Designing an antibody Fv against a proteic killer suppression protein

The starting design was an antibody Fv, made of a heavy and a light variable domain, set against the proteic killer suppression protein of Pseudoxanthomonas winnipegensis.

Target sequence: MHITFADAQVRDLCEKSRAAKRHLGDDAAAILHSRLSDLSVAEGIEELPFVISMSGPEKGTIALQDGWLIECTFSSGEPGKPVKGVKIDRIRLHE

Starting design: VH: QVQLVQSGAEVVKPGASVKVSCKASGYDTSPRLIHWVRQAPGQGLEWIGSIVRSYRKRNYAQKFQGRATLTVDTSISTAYMELSRLRSDDTAVYYCTRLIIIDYILEMVWGKGTTVTVSS VL: DIVMTQTPLSLSVTPGQPASISCKSSQSLLSDGEDAYLSWYLQKPGQSPQSLIYKISNRVSGVPDRFSGSGSGTDFTLKISRVEAEDVGVYYCGQRQGYTLTFGSGTKVEIK

A model of the two together, with the target as the first chain:
């Protein structure tokens, strides 16, 4: 699926390894980029190799290490159709 | 609501092969991730393997490596499990199962099963 | 590679009484900060398995609230607060890691 970002800070964390490591730590940064690589290849949520929590038709949460998580919004599509894109909304600490 | 329709029961001879089909009916017919599981008479559930379309992966339990072949024909939304060099202990009910989204919930949906009997 | 050990292998329960089924994994199913894909299935006599619980504690739509799942790490439990005649069958725990599935041996639940 195609990946977009809510703002420039989110984009920098997702695209720049040094920025991600500085903000999240080494382990969470590595998992972030692994999750993004998996998202870029998948055409459906069911194909993802990691646990994802859905909070409505389009909203998802993906846990990272050290209490970090990704909040994301999947593009609108009919249930069971290919997911065209995902927007990374936020990368935040749990709670 | 969503059903997985499997091919009919088969009786085959030892040393032969069998090919079981699985097609989704309902609103989600795209076979992006399919698992295959079998159950011998009076026994528990045994995972055979899985096929993942977008990642181009086929995964097999070690016991079935080299005997099982998983394929998908996307033109007819049908998954297949082929098991070769059949033995009497391959007699079982063979299930396909899929992870689907129903009311925002990721749920495993199971086929009705295909009985395969290996008999001389 | 993960072994799921399920106990007891069978239960005979008076209607209206509780039932509890244990499932233990040979290694932790949780990593730091992640939920686990641990599920519970019911296979009624003559039927295919059907999902009851996903992600440890979440009931599948249409499953009565007398079913509850709990646990973490290596230890997981399915509870039926009041067993009914329609609850008869074999219960399986199952886990998913990536694209592999592993199942417990099953617990047969019967009515006394």

All structures and binding changes here were computed by a model, and none was measured. Numbering runs sequentially along each chain rather than by an antibody scheme, and binder residues are marked heavy or light.

The Fv sat over the target's acidic stretch from D38 to E47 and the more hydrophobic loop after it. Heavy R32 in CDR-H1 and heavy R53, S54 and Y55 in CDR-H2 faced the acidic stretch, while CDR-H3 reached target I45, E46, G56 and P57. The light chain covered target P49 and V51 to S53. Each step was made on the baseline, the best design up to that point.

1. Heavy R32->G removed an arginine that lay against target E43, G44, E46 and E47 and formed a salt bridge with E46. The mutation was predicted to be detrimental to binding. The variant could not be placed reliably, but losing a positive charge among glutamates was a likely cause.

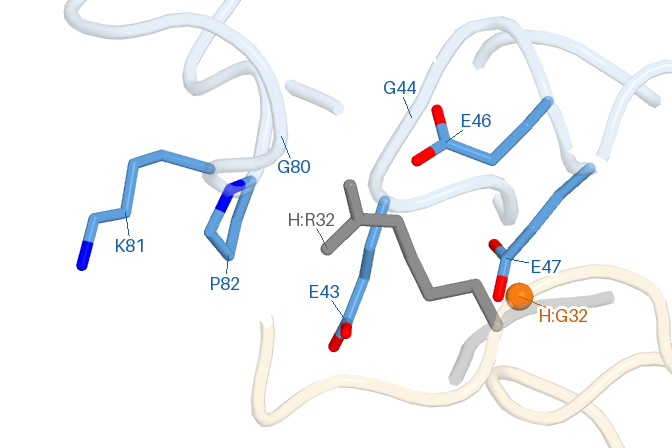
Heavy R32->G near target E43, E46 and E47, with the old side chain in gray, the new residue in orange and the target in blue. Here and below, any dashes link polar atoms that lie close in one sampled model; the description keeps to bonds found in a majority of the models.

2. Heavy R32->G/R53->N removed the same arginine along with the one that paired with target E43. Predicted binding came out weaker than for the baseline. The glycine backbone hydrogen-bonded to target E47, the asparagine only grazed that residue, and heavy P31 settled against target E43, K81 and P82. These contacts apparently could not replace the salt bridges.

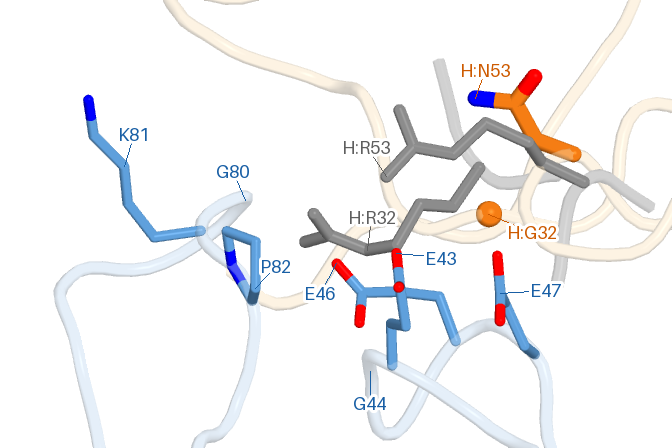
Heavy R32->G/R53->N near target E43, E46 and E47.

3. Heavy R32->K/light R96->K exchanged arginine for lysine at the acidic stretch and at a CDR-L3 position that brushed target E46 and L48. The computed change in binding was a decrease. Heavy K32 kept the salt bridge but lost target E43 and G44, while light K96 hydrogen-bonded to the backbone of target L48. Arginine's broad, flat tip may have mattered beyond its charge, though neither mutation was tested alone.

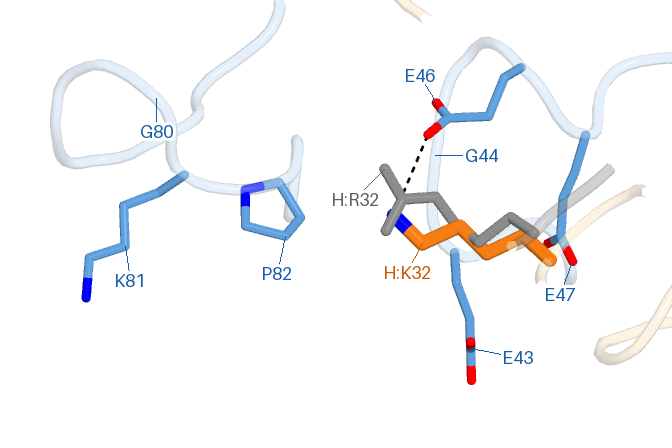
Heavy R32->K near target E43, G44, E46 and E47.

4. Light G98->V added a side chain in CDR-L3, where glycine had scarcely reached target P49. Compared with the baseline, it was predicted to enhance affinity, and it was carried forward. The valine rested on that proline. Light L30 gained contact with target V51 and light D32 with target S53, while light K55 lost both partners. Either the new hydrophobic contact or this rearrangement could have helped.

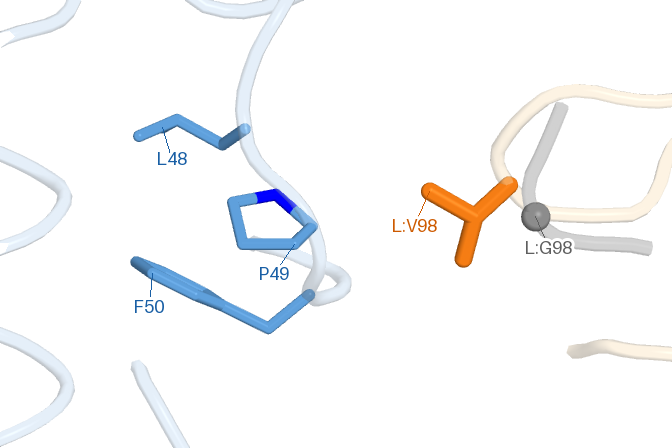
Light G98->V near target L48, P49 and F50, with the earlier binder laid onto the variant's pose.

5. Heavy R53->K/R98->G/Y104->F came with light G33->S. Heavy R53 had paired with target E43, heavy R98 had grazed target E46, and heavy Y104 had lain on target M54, G56 and P57; light G33 had no lasting contact. So altered, the binder was predicted to bind far less readily. No dependable pose emerged, and the loss could not be assigned to one mutation.

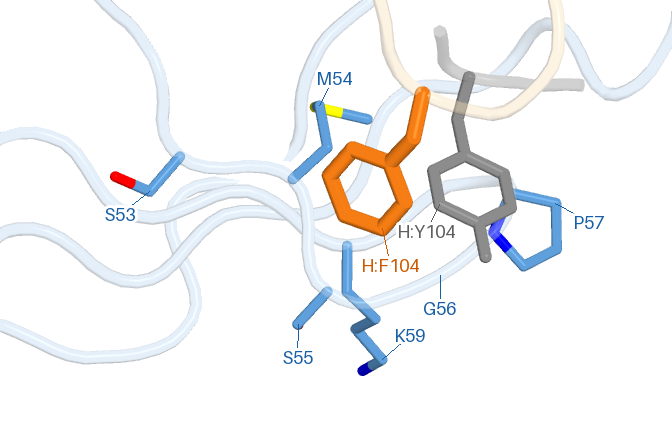
Heavy Y104->F near target M54, G56 and P57, with the variant laid onto the earlier design's pose.

6. Light Y99->M replaced a CDR-L3 tyrosine that hydrogen-bonded to the backbone of target E47 and leaned on E47 and P49. It was predicted to be highly detrimental to binding, and the pose became uncertain. Methionine has neither a flat ring to lay against proline nor a side-chain hydrogen-bond donor, and either lack could have been responsible.

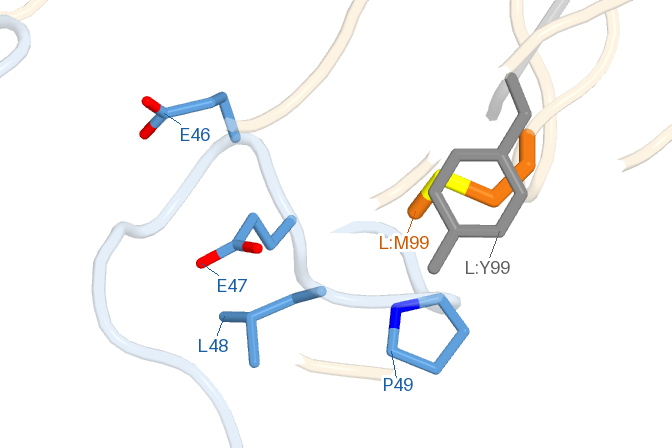
Light Y99->M near target E47 and P49.

7. Heavy R32->G was applied to the baseline carrying light V98, in which the arginine touched target P82 as well as the acidic stretch. Modelled binding came out far weaker than for the baseline. There was no trustworthy pose to inspect, but the light-chain valine evidently did not make the arginine dispensable.

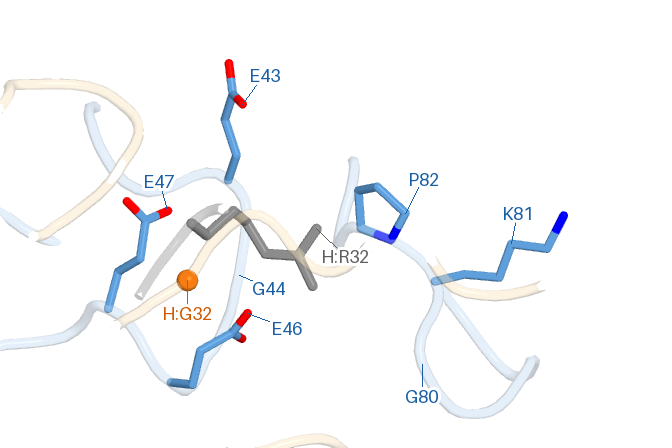
Heavy R32->G near target E46, E47 and P82, with the variant laid onto the earlier design's pose.

8. Heavy Y55->F/light Y99->W changed two tyrosines. The heavy one had covered target D38, V41, A42, E47 and P49 and hydrogen-bonded to the D38 backbone; the light one had held target E47 and P49. The predicted change in binding was an increase, and both mutations entered the baseline. Heavy F55 gave up the hydrogen bond and target P49 but kept its other packing, so the hydroxyl appeared expendable. Light W99 still bonded to the backbone of target E47 and lay on P49. Unlike methionine, tryptophan offers both a ring and a donor, which may explain its fit, but the gain belonged to the pair.

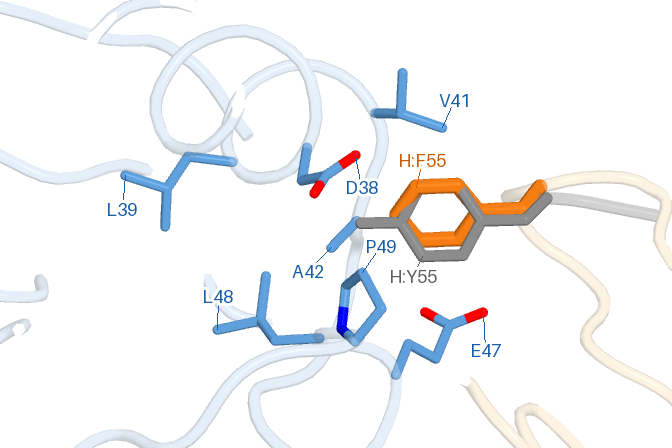
Heavy Y55->F near target D38, V41, A42 and E47.

9. Heavy R32->Y/Y104->W was combined with light D32->S/I56->V. Heavy R32 had bridged to target E46, heavy Y104 had rested on target G56 and P57, and light D32 had met target A63, L64 and Q65; light I56 had no regular partner. The set was predicted to reduce affinity greatly. The pose shifted, with heavy W104 spreading over target I45, M54, P57, E58 and F74 and light S32 nearly losing contact. Heavy Y32 lay against the glutamates without a salt bridge, a plausible part of the loss.

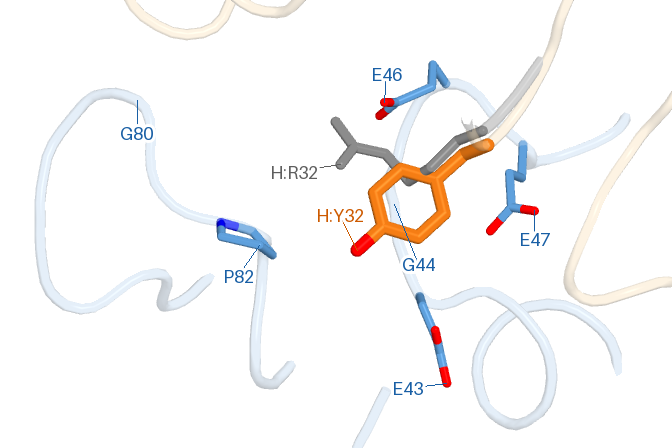
Heavy R32->Y near target E43, E46 and E47.

10. Heavy R56->K/I101->Y/I105->E/L106->F mostly altered CDR-H3. Heavy I101 had touched target I45 and heavy L106 target E46, while the other two made no persistent contact. With these mutations, the binder was predicted to bind more readily, and all four were carried forward. Heavy Y101 hydrogen-bonded to the backbone of target G56 and reached P79, and heavy F106 covered target I45 and E46. Heavy R32 also gained target P82 and a bond to the G80 backbone. Heavy K56 and E105 still had no steady partner, so the aromatics were the likelier contributors, although neither was isolated.

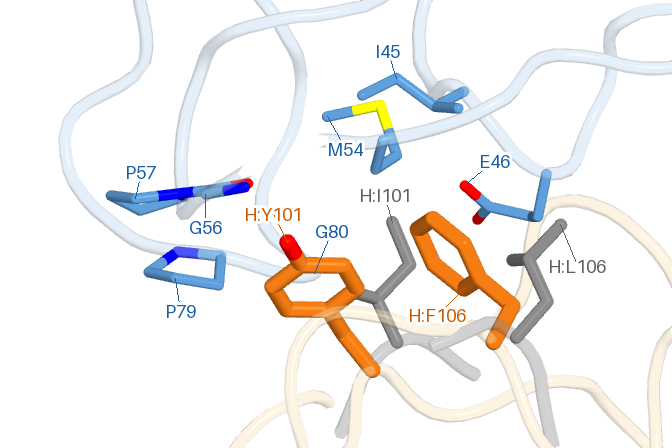
Heavy I101->Y/L106->F near target I45, E46, G56 and P79.

11. Heavy S54->Y/F106->R replaced a serine that touched target A42 and hydrogen-bonded to E47 through both backbone and side chain, together with the ring over target I45 and E46. The pair was predicted to be severely detrimental to binding, and no reliable pose was found. Tyrosine may have crowded the serine's site, or arginine may have suited target I45 poorly despite the neighbouring glutamate.

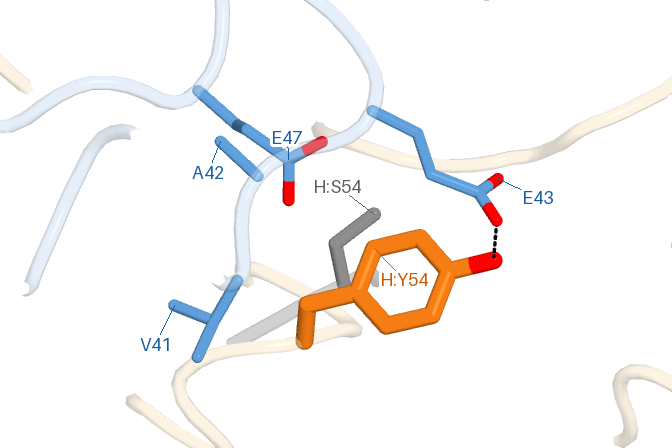
Heavy S54->Y near target V41, A42 and E47.

12. Heavy R32->G/Y101->F removed the arginine paired with target E46 and the hydroxyl of the tyrosine bonded to target G56. Computed binding came out far weaker than for the baseline. The binder shifted, leaving the glycine only just in reach of target E46 and E47 and the phenylalanine on target I45 and V83. Since the glycine had been costly alone, this step said little about the hydroxyl.

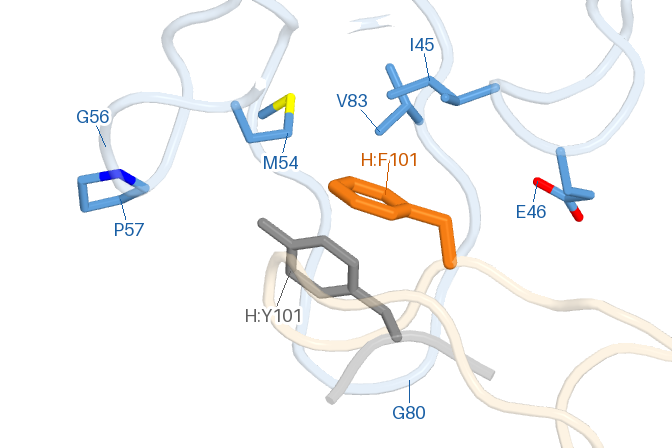
Heavy Y101->F near target I45, G56 and V83.

13. Heavy Y27->F/R32->K made two conservative changes in CDR-H1. The tyrosine had hydrogen-bonded to target E78 and touched K81, and the arginine had spanned the acidic stretch and target G80 and P82. The predicted change in binding was a large decrease. Heavy F27 lost target E78 but made a backbone hydrogen bond to K81. Heavy K32 kept the salt bridge but lost target G44 and G80. As in step 3, charge alone may have been insufficient, though a second mutation again clouded the comparison.

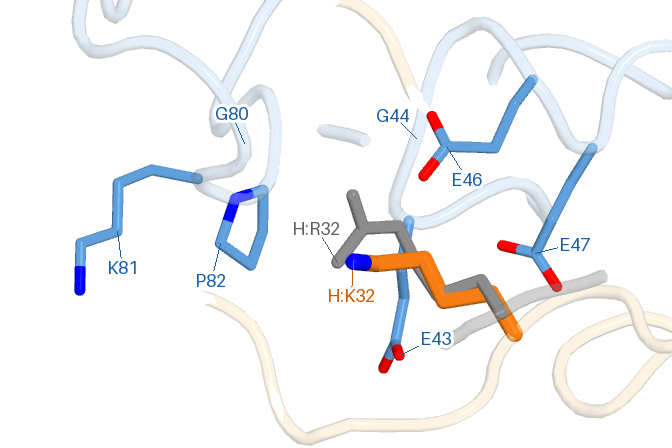
Heavy R32->K near target G44, E46, G80 and P82.

14. Light Q97->R changed a CDR-L3 glutamine that skimmed target V51. Relative to the baseline, it was predicted to reduce affinity. The arginine found no stable partner. Elsewhere, light D35 lost its hydrogen bond to target S53 while heavy R53 regained its salt bridge with target E43, among other exchanges. The contacts did not clearly explain the result.

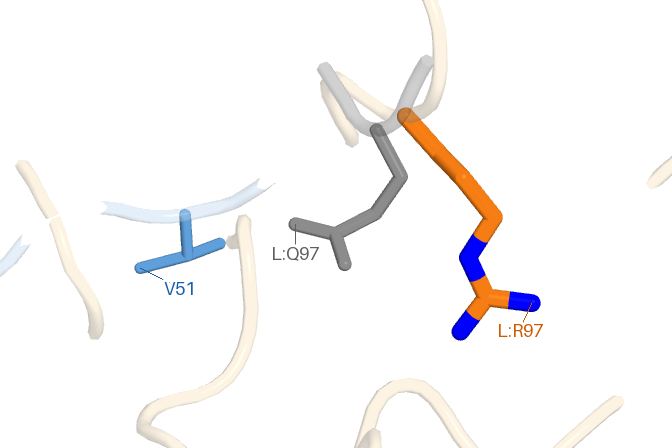
Light Q97->R near target V51.

15. Light V98->G reversed step 4, at a point when the valine only grazed target P49. The binder was predicted to bind about as before, and the baseline kept its valine. Glycine made the same marginal contact. The valine's earlier benefit therefore seemed to depend on its surroundings, which had since changed to include the adjacent light W99.

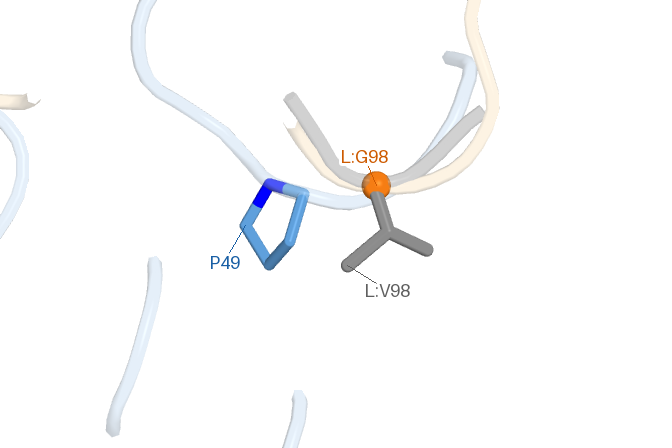
Light V98->G near target P49.

16. Heavy R32->Y/L33->Y/V52->K came with light E34->V. Heavy R32 and L33 had both met target E46, heavy V52 had leaned on target E47, and light E34 had no consistent contact. The combination was predicted to be strongly detrimental to binding and gave no credible pose. Losing the salt bridge while putting two bulky rings beside target E46 was a possible cause, though the mutations could not be separated.

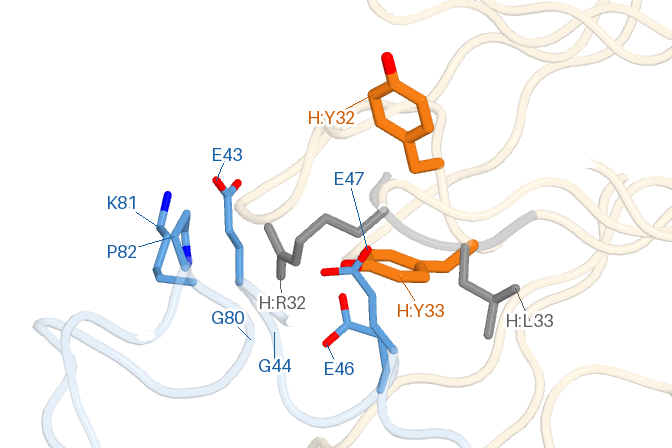
Heavy R32->Y/L33->Y near target E43, E46 and E47, with the variant laid onto the earlier design's pose.

17. Heavy F55->L replaced the ring lying across target D38, V41, A42 and E47. Predicted binding came out far weaker than for the baseline. Leucine kept the other partners but lost target V41. Farther away, heavy R32 lost target G44, and the hydrogen bond from heavy Y101 moved from target G56 to P57. Both tyrosine and phenylalanine had reached target V41, suggesting that this helical surface needed the breadth of a ring.

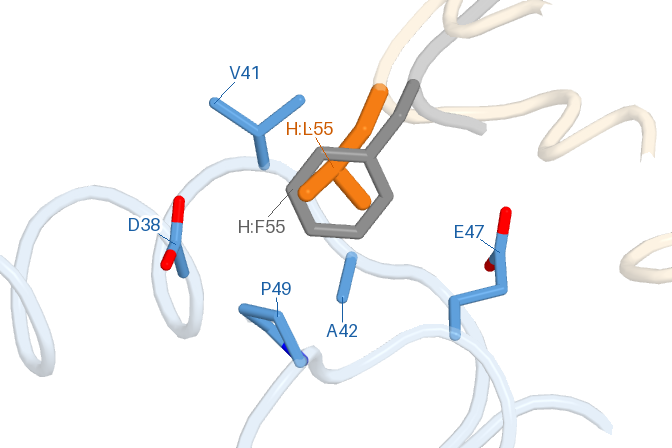
Heavy F55->L near target D38, V41, A42 and E47.

The best design overall was the one from step 10. It carried heavy Y55->F/R56->K/I101->Y/I105->E/L106->F and light G98->V/Y99->W. It was predicted to bind far better than the start, and its interface was modelled with confidence.

Final design: VH: QVQLVQSGAEVVKPGASVKVSCKASGYDTSPRLIHWVRQAPGQGLEWIGSIVRSFKKRNYAQKFQGRATLTVDTSISTAYMELSRLRSDDTAVYYCTRLIYIDYEFEMVWGKGTTVTVSS VL: DIVMTQTPLSLSVTPGQPASISCKSSQSLLSDGEDAYLSWYLQKPGQSPQSLIYKISNRVSGVPDRFSGSGSGTDFTLKISRVEAEDVGVYYCGQRQVWTLTFGSGTKVEIK

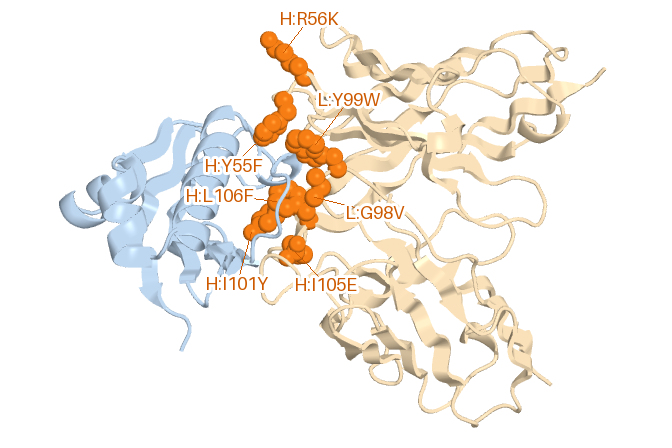
The final complex, with the target in pale blue, the binder in pale orange and the side chains that differ from the start as orange spheres.

The predictions most consistently favored arginine at heavy 32, paired with target E46 and lying between the acidic stretch and the loop around target G80. They favored an aromatic ring at heavy 55 over target V41 and A42, with no need for a hydroxyl, and an aromatic hydrogen-bond donor at light 99 against target P49 and the E47 backbone. With less certainty, because these positions changed only in combinations, they favored tyrosine at heavy 101 toward target G56, phenylalanine at heavy 106 over target I45, and a small polar residue at heavy 54 beside target E47. Light 98 accepted valine or glycine in the finished interface. The changes to avoid, on this computed evidence, were replacing heavy R32 (probably even with lysine), trading the rings at heavy 55 or light 99 for aliphatic side chains, and adding an arginine with no partner, as at light 97.